# Binder design review: a minibinder against a bacterial CHC2 zinc finger domain

The target is a CHC2 zinc finger domain-containing protein from Bacteria, possibly one domain of a longer chain.

Target sequence: KSPIEEIIGEHVQLRNSGGGNLKGICPFHDEKSPSLSVSPPRGLYYCFGCQAGGDVTRFLRDIEHLDFSEAVERLASRANITLR

Starting minibinder, the first baseline: NMRRRRKIRRLRRLIERLKPYLPDEEIDELFDFADKLERSIEMLERELERARGDRRRARRLESNLRILDEILDNFIEQVAQEVEENERRHQ

Computed backbone of the complex, before any changes:
């Protein structure tokens, strides 16, 4: 399981939609249909409803309201890298 | 963009080749995703043309186009692989 799939999957219920893509309900805007697409091999997501998109660092910044440094530190912690 | 247009045509032809092997619902989802990619890319291309002189907006639009290009390329690769796999298995 790729890092982007694991991380986004903690916030969004994802299902296979064929062609190597996952889909789910976008957490960044208010809609009920699954407009969020995730491409694990490329490590990218894109929402066709609100045009939010990027890599896992961008996702963490937007979903947890972190700046870039905080998002990088969060990812490092998940990789069991201890910062002192 | 002629290159993106050719990619989308190839993608649709590949999805057509999967019809004998997949349920209609799954085929419909693949075409739906292809349609969403095409519409979003076209929308972003039009918006980029209108963003002439607005460097910050242009950079954001270009970034989103690069994301969609990568997603499109991966989608084509995965569908092509699925076509090859199914046609080999059922020869």

Structures and outcomes here are computed, not measured: the effect of each sequence change is inferred from how favorably a structure prediction model rates the interface.

## 1. S40L and I67N

Introduced into the binder, S40L (helix 2) and I67N (helix 3) together give a predicted affinity that is badly compromised. The baseline stays as it is.

In the baseline, binder Ser40 sits against the target's Phe48, and binder Ile67 packs on target Leu44, Tyr46 and Gly53. With both replacements in place the model no longer settles on a reliable binding arrangement, so there are no new contacts to read for Leu40 or Asn67. A likely contributor is I67N, which puts a polar amide where a greasy side chain had been covering Leu44 and Tyr46. S40L goes the other way, adding bulk and hydrophobicity beside Phe48, and its share of the loss can't be separated.

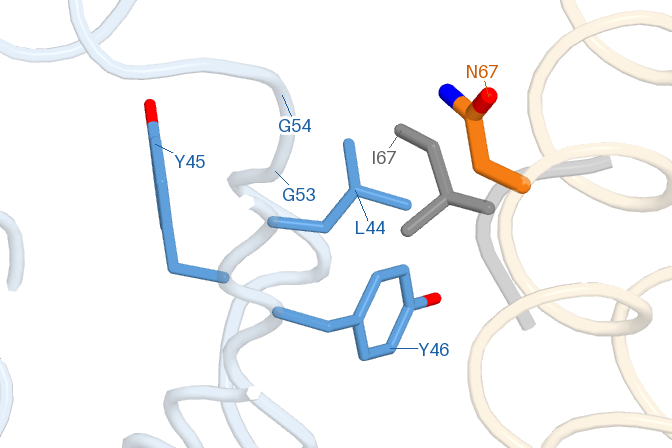
I67N laid onto the earlier design's pose, with the old side chain in gray, the new one in orange and target residues Leu44, Tyr45, Tyr46, Gly53 and Gly54 in blue. Here and below, any dashes link polar atoms that lie close in one sampled model; the description keeps to bonds found in a majority of the models.

## 2. L30P, L44M and D73G

Let's talk about L30P and L44M in helix 2 and D73G in helix 3. As a set, they are predicted to hurt binding to the target severely, and none is kept.

Binder Leu30 packs on the target's Gly18 in the baseline. Binder Leu44 has only marginal contact with target Tyr46, and binder Asp73 is similarly peripheral to target Arg42. The candidate has no trustworthy predicted pose, so the fate of each contact is unknown. Since proline and glycine are both poor helix formers, the damage may lie in the binder's own helices as much as in lost contacts. L44M, a swap between two hydrophobic side chains, looks milder on paper, but it isn't tested alone.

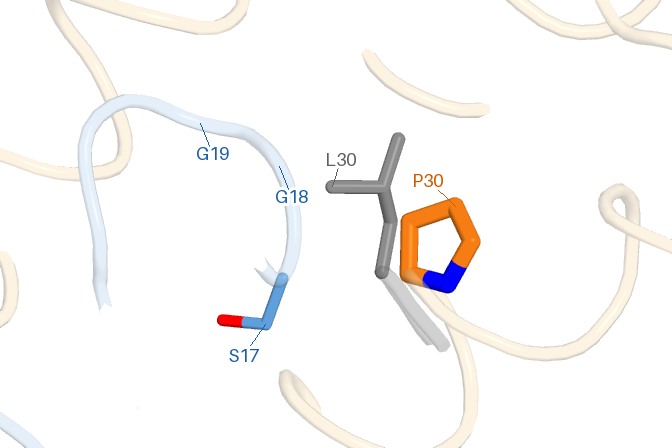
L30P laid onto the earlier design's pose, near target residues Ser17, Gly18 and Gly19.

## 3. S40E and N74S

After S40E (helix 2) and N74S (helix 3), the affinity for the target is predicted to be far lower. The baseline is unchanged.

Binder Ser40 rests against target Phe48. Binder Asn74 does more: it hydrogen-bonds to target Ser39 and packs on target Pro41 and Arg42. The model gives no dependable placement for the new Glu40 or Ser74. One plausible reason is that S40E brings a negative charge to a spot facing an aromatic ring, which offers it no charged partner. N74S keeps a polar group but shortens the side chain, leaving less of it to cover Pro41 and Arg42. The two effects remain tangled.

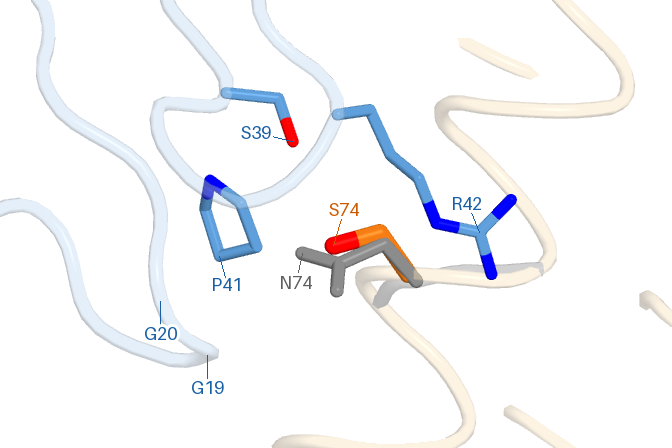
N74S laid onto the earlier design's pose, with target residues Gly19, Gly20, Ser39, Pro41 and Arg42.

## 4. N1S and L30Y

In silico, the affinity of the variant with N1S and L30Y improves over the running best. Both replacements are carried forward, and this candidate becomes the baseline.

Position 1 lies in the loop at the start of the binder and has no steady contact with the target either before or after the change. Position 30, in helix 2, is where the interface differs. Leu30 packs on target Gly18, whereas Tyr30 packs on both Gly18 and Gly19 and its side chain hydrogen-bonds to the backbone of Gly19. Glycines have no side chains to grip, so a broad aromatic ring with a polar hydroxyl plausibly suits this stretch better than leucine does. The contacts point toward L30Y, although N1S is never tested separately.

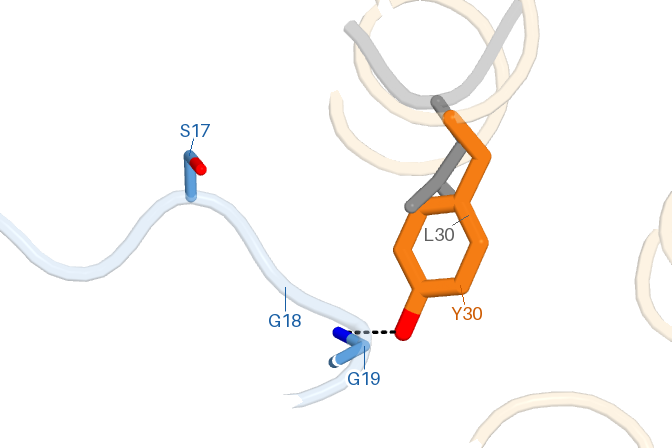
L30Y beside target residues Ser17, Gly18 and Gly19.

## 5. Y30F, L68E and F75Y

Y30F in helix 2, with L68E and F75Y in helix 3 of the binder — the combination weakens binding to the target drastically, according to the prediction. It is set aside.

In the baseline, binder Tyr30 packs on target Gly18 and Gly19 and hydrogen-bonds to the backbone of Gly19. Binder Leu68 packs on target Tyr46, and binder Phe75 on target Gly19. None of the three new side chains can be placed with confidence. L68E is the most drastic change in character, exchanging a hydrophobic contact with an aromatic residue for a negative charge, and may well account for much of the loss. Y30F and F75Y only remove or add a hydroxyl, but their effects are not isolated here.

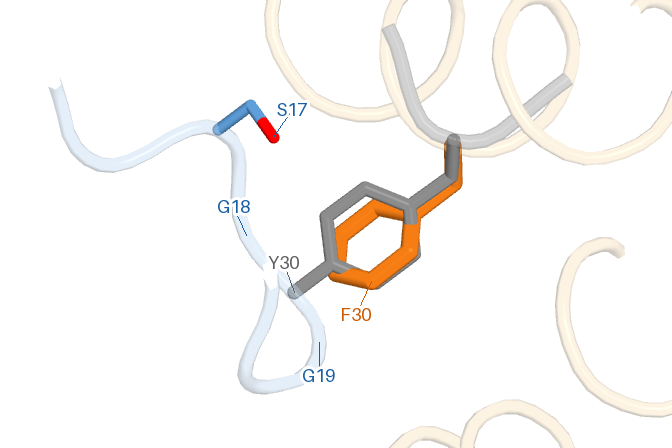
Y30F laid onto the earlier design's pose, near target residues Ser17, Gly18 and Gly19.

## 6. N74S and E82K

Introduced into the binder, N74S and E82K, both in helix 3, give a predicted affinity that is heavily compromised. The baseline holds.

Binder Asn74 again starts with its hydrogen bond to target Ser39 and its packing on target Pro41 and Arg42. Binder Glu82 is at the margin, with only fleeting contact to target Gly19. The predicted complex is too uncertain to show what Ser74 or Lys82 does. Serine's shorter side chain may give up part of the cover over Pro41 and Arg42. E82K reverses a charge, yet the baseline contacts show no charged partner for it, so they don't explain what it adds to the result.

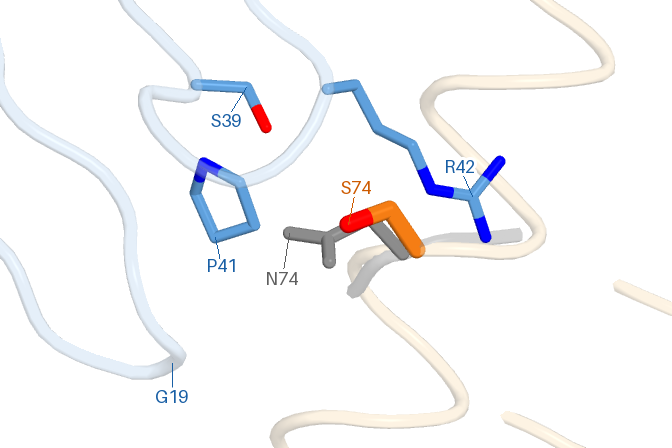
N74S laid onto the earlier design's pose, with target residues Gly19, Ser39, Pro41 and Arg42.

## 7. F33R, K36L and F75H

Let's talk about F33R and K36L in helix 2 and F75H in helix 3. The prediction is that they hurt binding to the target very strongly, so the baseline doesn't move.

Binder Phe33 packs on target Asn21, Ser37 and Phe48, binder Lys36 also lies on Phe48, and binder Phe75 packs on Gly19. After the replacements, the model has no firm view of how the binder docks. F33R is a reasonable suspect because it trades an aromatic side chain in contact with Phe48 for a charged one. K36L removes a positive charge from the same neighborhood, and F75H makes its ring more polar. No single change can be blamed.

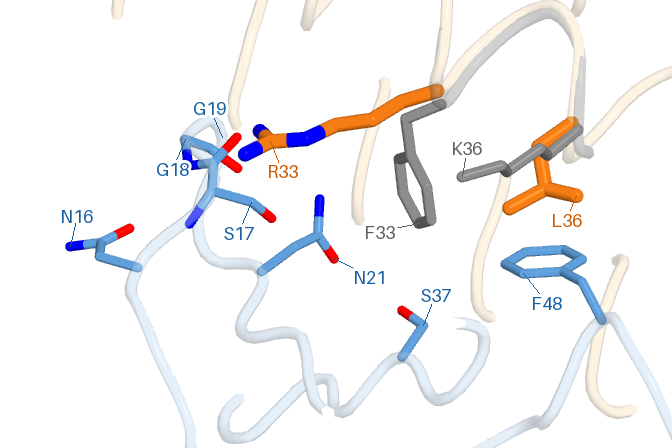
F33R and K36L laid onto the earlier design's pose, with target residues Asn16, Ser17, Gly18, Gly19, Asn21, Ser37 and Phe48.

## 8. K36W, Q78L and E82D

After K36W in helix 2 and Q78L and E82D in helix 3, the affinity for the target is predicted to be much lower. The candidate is dropped.

Binder Lys36 packs on target Phe48, and binder Gln78 packs on target Gly19. Binder Glu82 only grazes that same glycine. The new side chains have no reliable predicted positions. K36W might be expected to add aromatic contact with Phe48, but it also discards a flexible, charged side chain for a bulky one, which may not fit here. Q78L loses polarity, while E82D merely shortens an acid. The contacts don't say which matters most.

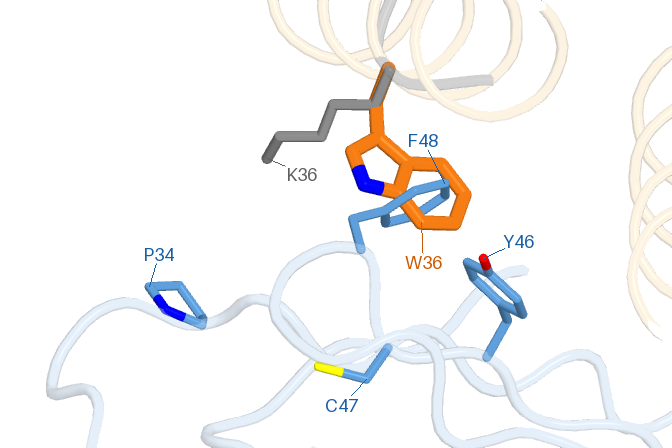
K36W laid onto the earlier design's pose, near target residues Pro34, Tyr46, Cys47 and Phe48.

## 9. Y30L and Q78L

In silico, the affinity of the variant with Y30L and Q78L declines sharply relative to the running best. Neither replacement is retained.

This time the model shows the binder docking elsewhere. In the baseline, binder Tyr30 engages target Gly18 and Gly19, including a hydrogen bond to the Gly19 backbone, and binder Gln78 packs on Gly19. In the new pose, Leu30 packs on target Phe68 and Val72, while Leu78 packs on target Ala71 and Leu75. Both replacements swap a polar-capable side chain for a purely hydrophobic one, which may favor this greasier patch over the glycine-rich strand. Because the whole pose shifts, the two contributions can't be divided.

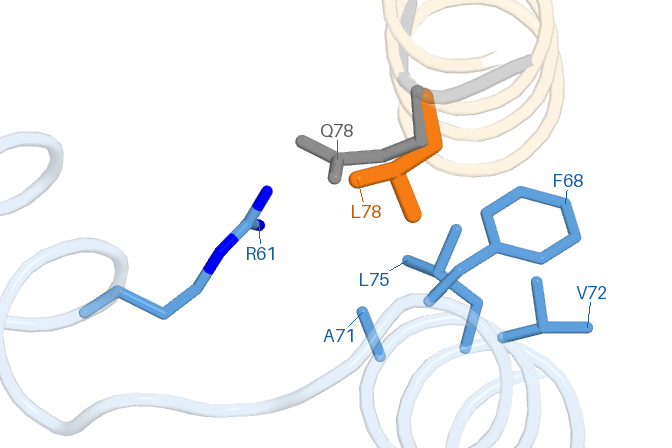
Q78L in the new pose with the old binder laid onto it, near target residues Arg61, Phe68, Ala71, Val72 and Leu75.

## 10. N64V, I67H and Q78T

The helix 3 trio N64V, I67H and Q78T in the binder — it weakens binding to the target by a wide margin in the prediction. The baseline remains in place.

Binder Asn64 packs on target Tyr46, and its side chain hydrogen-bonds to the backbone of Gln51. Binder Ile67 packs on Leu44, Tyr46, Gly53 and Gly54, and binder Gln78 on Gly19. No credible pose emerges for the changed residues. Valine has no polar side-chain group to replace the asparagine's hydrogen bond, and histidine is more polar than the isoleucine it displaces. Either could contribute, as could the shorter Thr78.

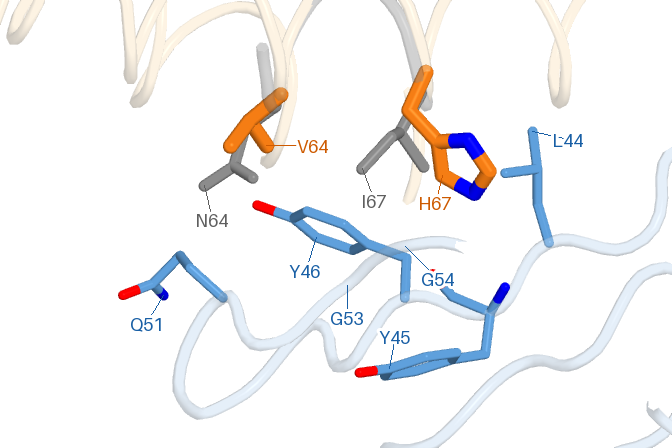
N64V and I67H laid onto the earlier design's pose, with target residues Leu44, Tyr45, Tyr46, Gln51, Gly53 and Gly54.

## 11. L68W, N74E and Q78N

Introduced into the binder, L68W, N74E and Q78N, all in helix 3, give a predicted affinity that is severely compromised. The baseline is kept.

Binder Leu68 packs on target Tyr46. Binder Asn74 hydrogen-bonds to Ser39 and packs on Pro41 and Arg42, while Gln78 packs on Gly19. The new contacts can't be read with any assurance. N74E might look attractive on charge grounds, since target Arg42 is positive, but any such benefit doesn't rescue the set. Tryptophan is much larger than leucine and may simply be too big for the space at position 68.

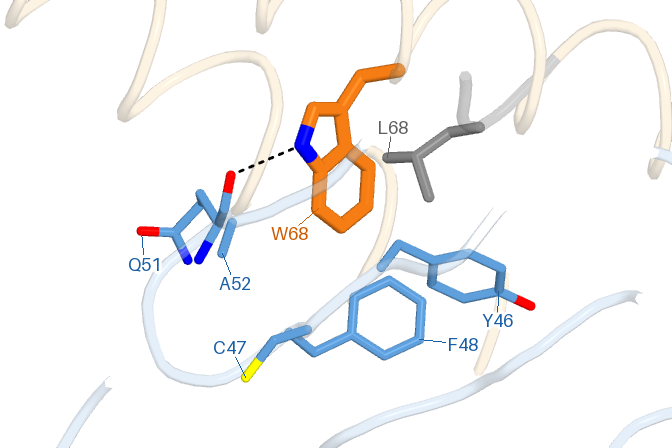
L68W near target residues Tyr46, Cys47, Phe48, Gln51 and Ala52.

## 12. F33A, I67V and F75W

Let's talk about F33A in helix 2 with I67V and F75W in helix 3. Together they are predicted to hurt binding to the target greatly, and the baseline stands.

Binder Phe33 covers target Asn21, Ser37 and Phe48. Binder Ile67 packs on Leu44, Tyr46, Gly53 and Gly54, and binder Phe75 meets Gly19. The model can't commit to an arrangement for the altered binder. F33A strips away an entire aromatic ring, a likely cost beside Phe48. I67V stays hydrophobic but is slightly smaller, and F75W is larger, so the trial mixes lost and added bulk without separating them.

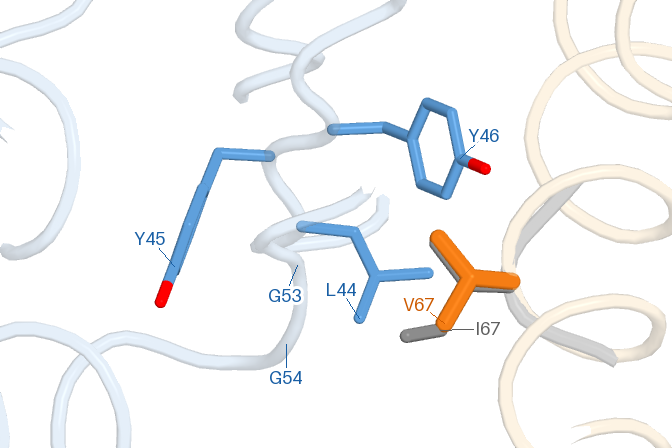
I67V laid onto the earlier design's pose, with target residues Leu44, Tyr45, Tyr46, Gly53 and Gly54.

## 13. Y30F and F33W

After Y30F and F33W, both in helix 2, the affinity for the target is predicted to be lower, a plain loss rather than a collapse. The baseline doesn't change.

Here the pose is clear enough to compare. Phe30 still packs on target Gly18 and Gly19, as Tyr30 does, but the hydrogen bond to the Gly19 backbone is gone, because phenylalanine lacks the hydroxyl. Trp33 touches the same target residues as Phe33: Asn21, Ser37 and Phe48. The missing hydrogen bond may therefore explain part of the decline, though the larger tryptophan could also carry a cost that a list of contacts doesn't reveal.

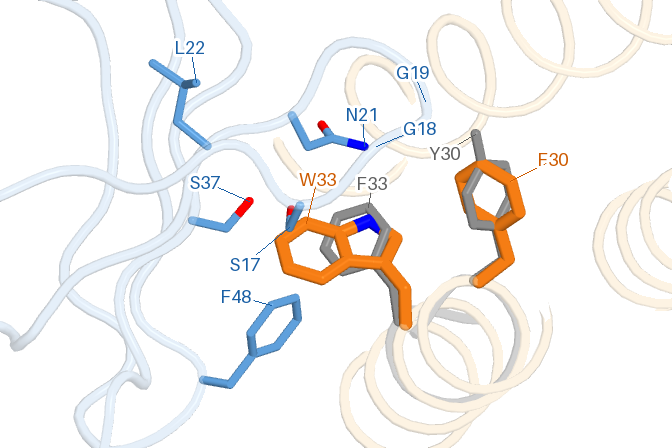
Y30F and F33W with target residues Ser17, Gly18, Gly19, Asn21, Leu22, Ser37 and Phe48.

## 14. Y30V, K36R and L68I

In silico, the affinity of the variant with Y30V and K36R in helix 2 and L68I in helix 3 declines steeply relative to the running best. All three are left out.

Binder Tyr30 packs on target Gly18 and Gly19 and hydrogen-bonds to the Gly19 backbone, Lys36 lies on Phe48, and Leu68 on Tyr46. The replacements have no well-defined predicted contacts. Y30V takes away both the aromatic ring and the hydroxyl, a plausible source of trouble. K36R keeps the positive charge and L68I keeps the hydrophobicity, so they look conservative, but this trial can't show that they are harmless.

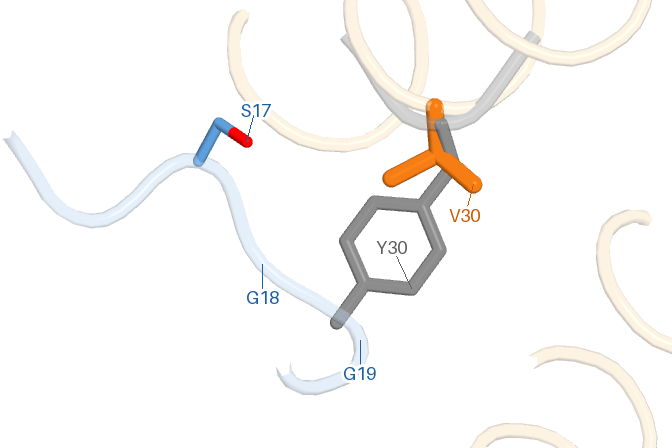
Y30V laid onto the earlier design's pose, near target residues Ser17, Gly18 and Gly19.

## 15. Y30P, L37W and L68V

Y30P and L37W in helix 2, with L68V in helix 3 of the binder — the set weakens binding to the target in the prediction, though not drastically. The baseline survives.

Pro30 has no lasting contact with the target, so the packing on Gly18 and Gly19 and the hydrogen bond to Gly19 disappear. Trp37 keeps the contact with target Phe48 and adds Tyr46, while Val68 still packs on Tyr46. Elsewhere, binder Phe33 loses Ser37 and Phe48, and Asn74 loses its hydrogen bond to Ser39. Binder Glu29 gains packing on Ser17, and Ile71 gains Ser39 and Leu44. Losing the aromatic, polar side chain at position 30 probably outweighs the gains, but the trial doesn't isolate it.

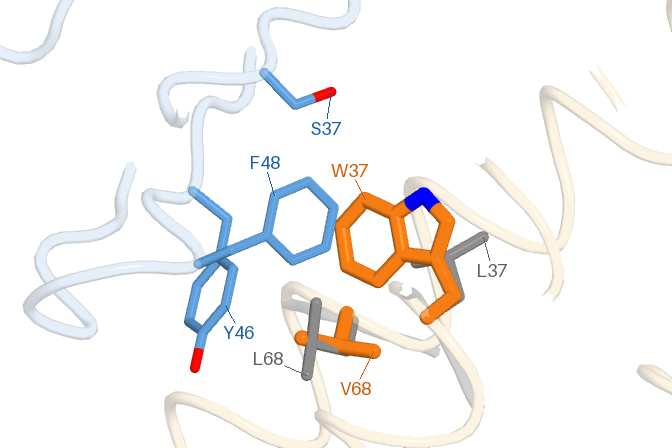
L37W and L68V near target residues Ser37, Tyr46 and Phe48.

## 16. E29D, E62R and F75S

Introduced into the binder, E29D in helix 2 with E62R and F75S in helix 3 gives a predicted affinity that is improved. All three replacements are carried forward into a new baseline.

Glu29 forms a salt bridge with target Arg15, whereas Asp29 pairs with target Lys23. Position 62 has no steady contact with the target before or after. Phe75 packs on Gly19, while Ser75 hydrogen-bonds to target Asn21, and binder Gln78 additionally packs on Gly20. There are losses too: Tyr30's hydrogen bond to the Gly19 backbone, Phe33's contact with Ser37 and Asn74's hydrogen bond to Ser39. A small polar residue at 75 may suit the polar Asn21, but the contacts don't settle which replacement drives the gain.

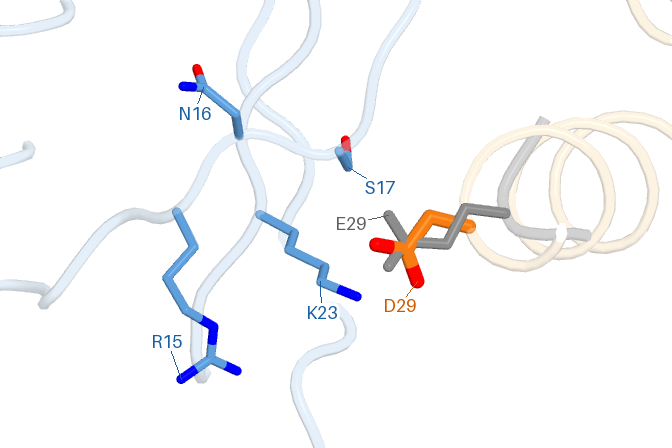
E29D with target residues Arg15, Asn16, Ser17 and Lys23.

## The overall best

The last candidate is the overall best and is predicted to bind far better than the starting design. It carries N1S, E29D, L30Y, E62R and F75S.

Final binder sequence: SMRRRRKIRRLRRLIERLKPYLPDEEIDDYFDFADKLERSIEMLERELERARGDRRRARRLRSNLRILDEILDNSIEQVAQEVEENERRHQ

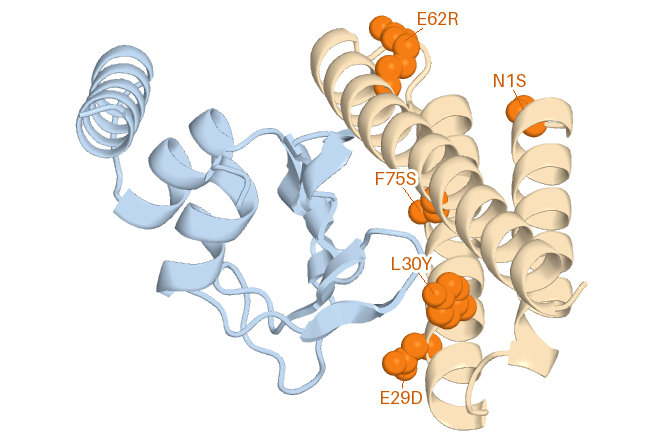
The whole final complex, with the target in pale blue, the binder in pale orange and the side chains that differ from the start shown as orange spheres.

## What this target wants from a binder

The predictions favor a hydrophobic and aromatic core framed by charge pairs. In the binder, Phe33 and Leu37 cover target Phe48, while Ile67 and Leu68 cover Tyr46, with Ile67 also reaching Leu44. Keep these side chains hydrophobic and close to their present size. Polar or charged replacements at 33, 67 and 68 all fall in badly losing sets, and so do several hydrophobic ones, though always alongside other changes.

At position 30, tyrosine is the best choice seen against the glycine-rich strand. Phe, Leu, Val and Pro all appear in losing sets. Its ring seems to matter more securely than its hydrogen bond, which the final design does without.

Around that core, keep an acid at 29 for Lys23 or Arg15, and Glu70 and Glu77 for Arg42. Keep Asn64 for Tyr46 and the Gln51 backbone, and Asn74 for Pro41 and Arg42. Ser40, Lys36 and Gln78 also merit caution, since every set that alters them loses. At 75, a small polar serine is favored over the aromatic residues tried, with the doubt that it arrives with two other changes.

Above all, avoid putting charge against Phe48 or Tyr46, placing proline in helix 2, or making the edge near Gly19 greasier. The last of these coincides with the binder moving to another site. Testing the replacements singly would show which of these cautions hold.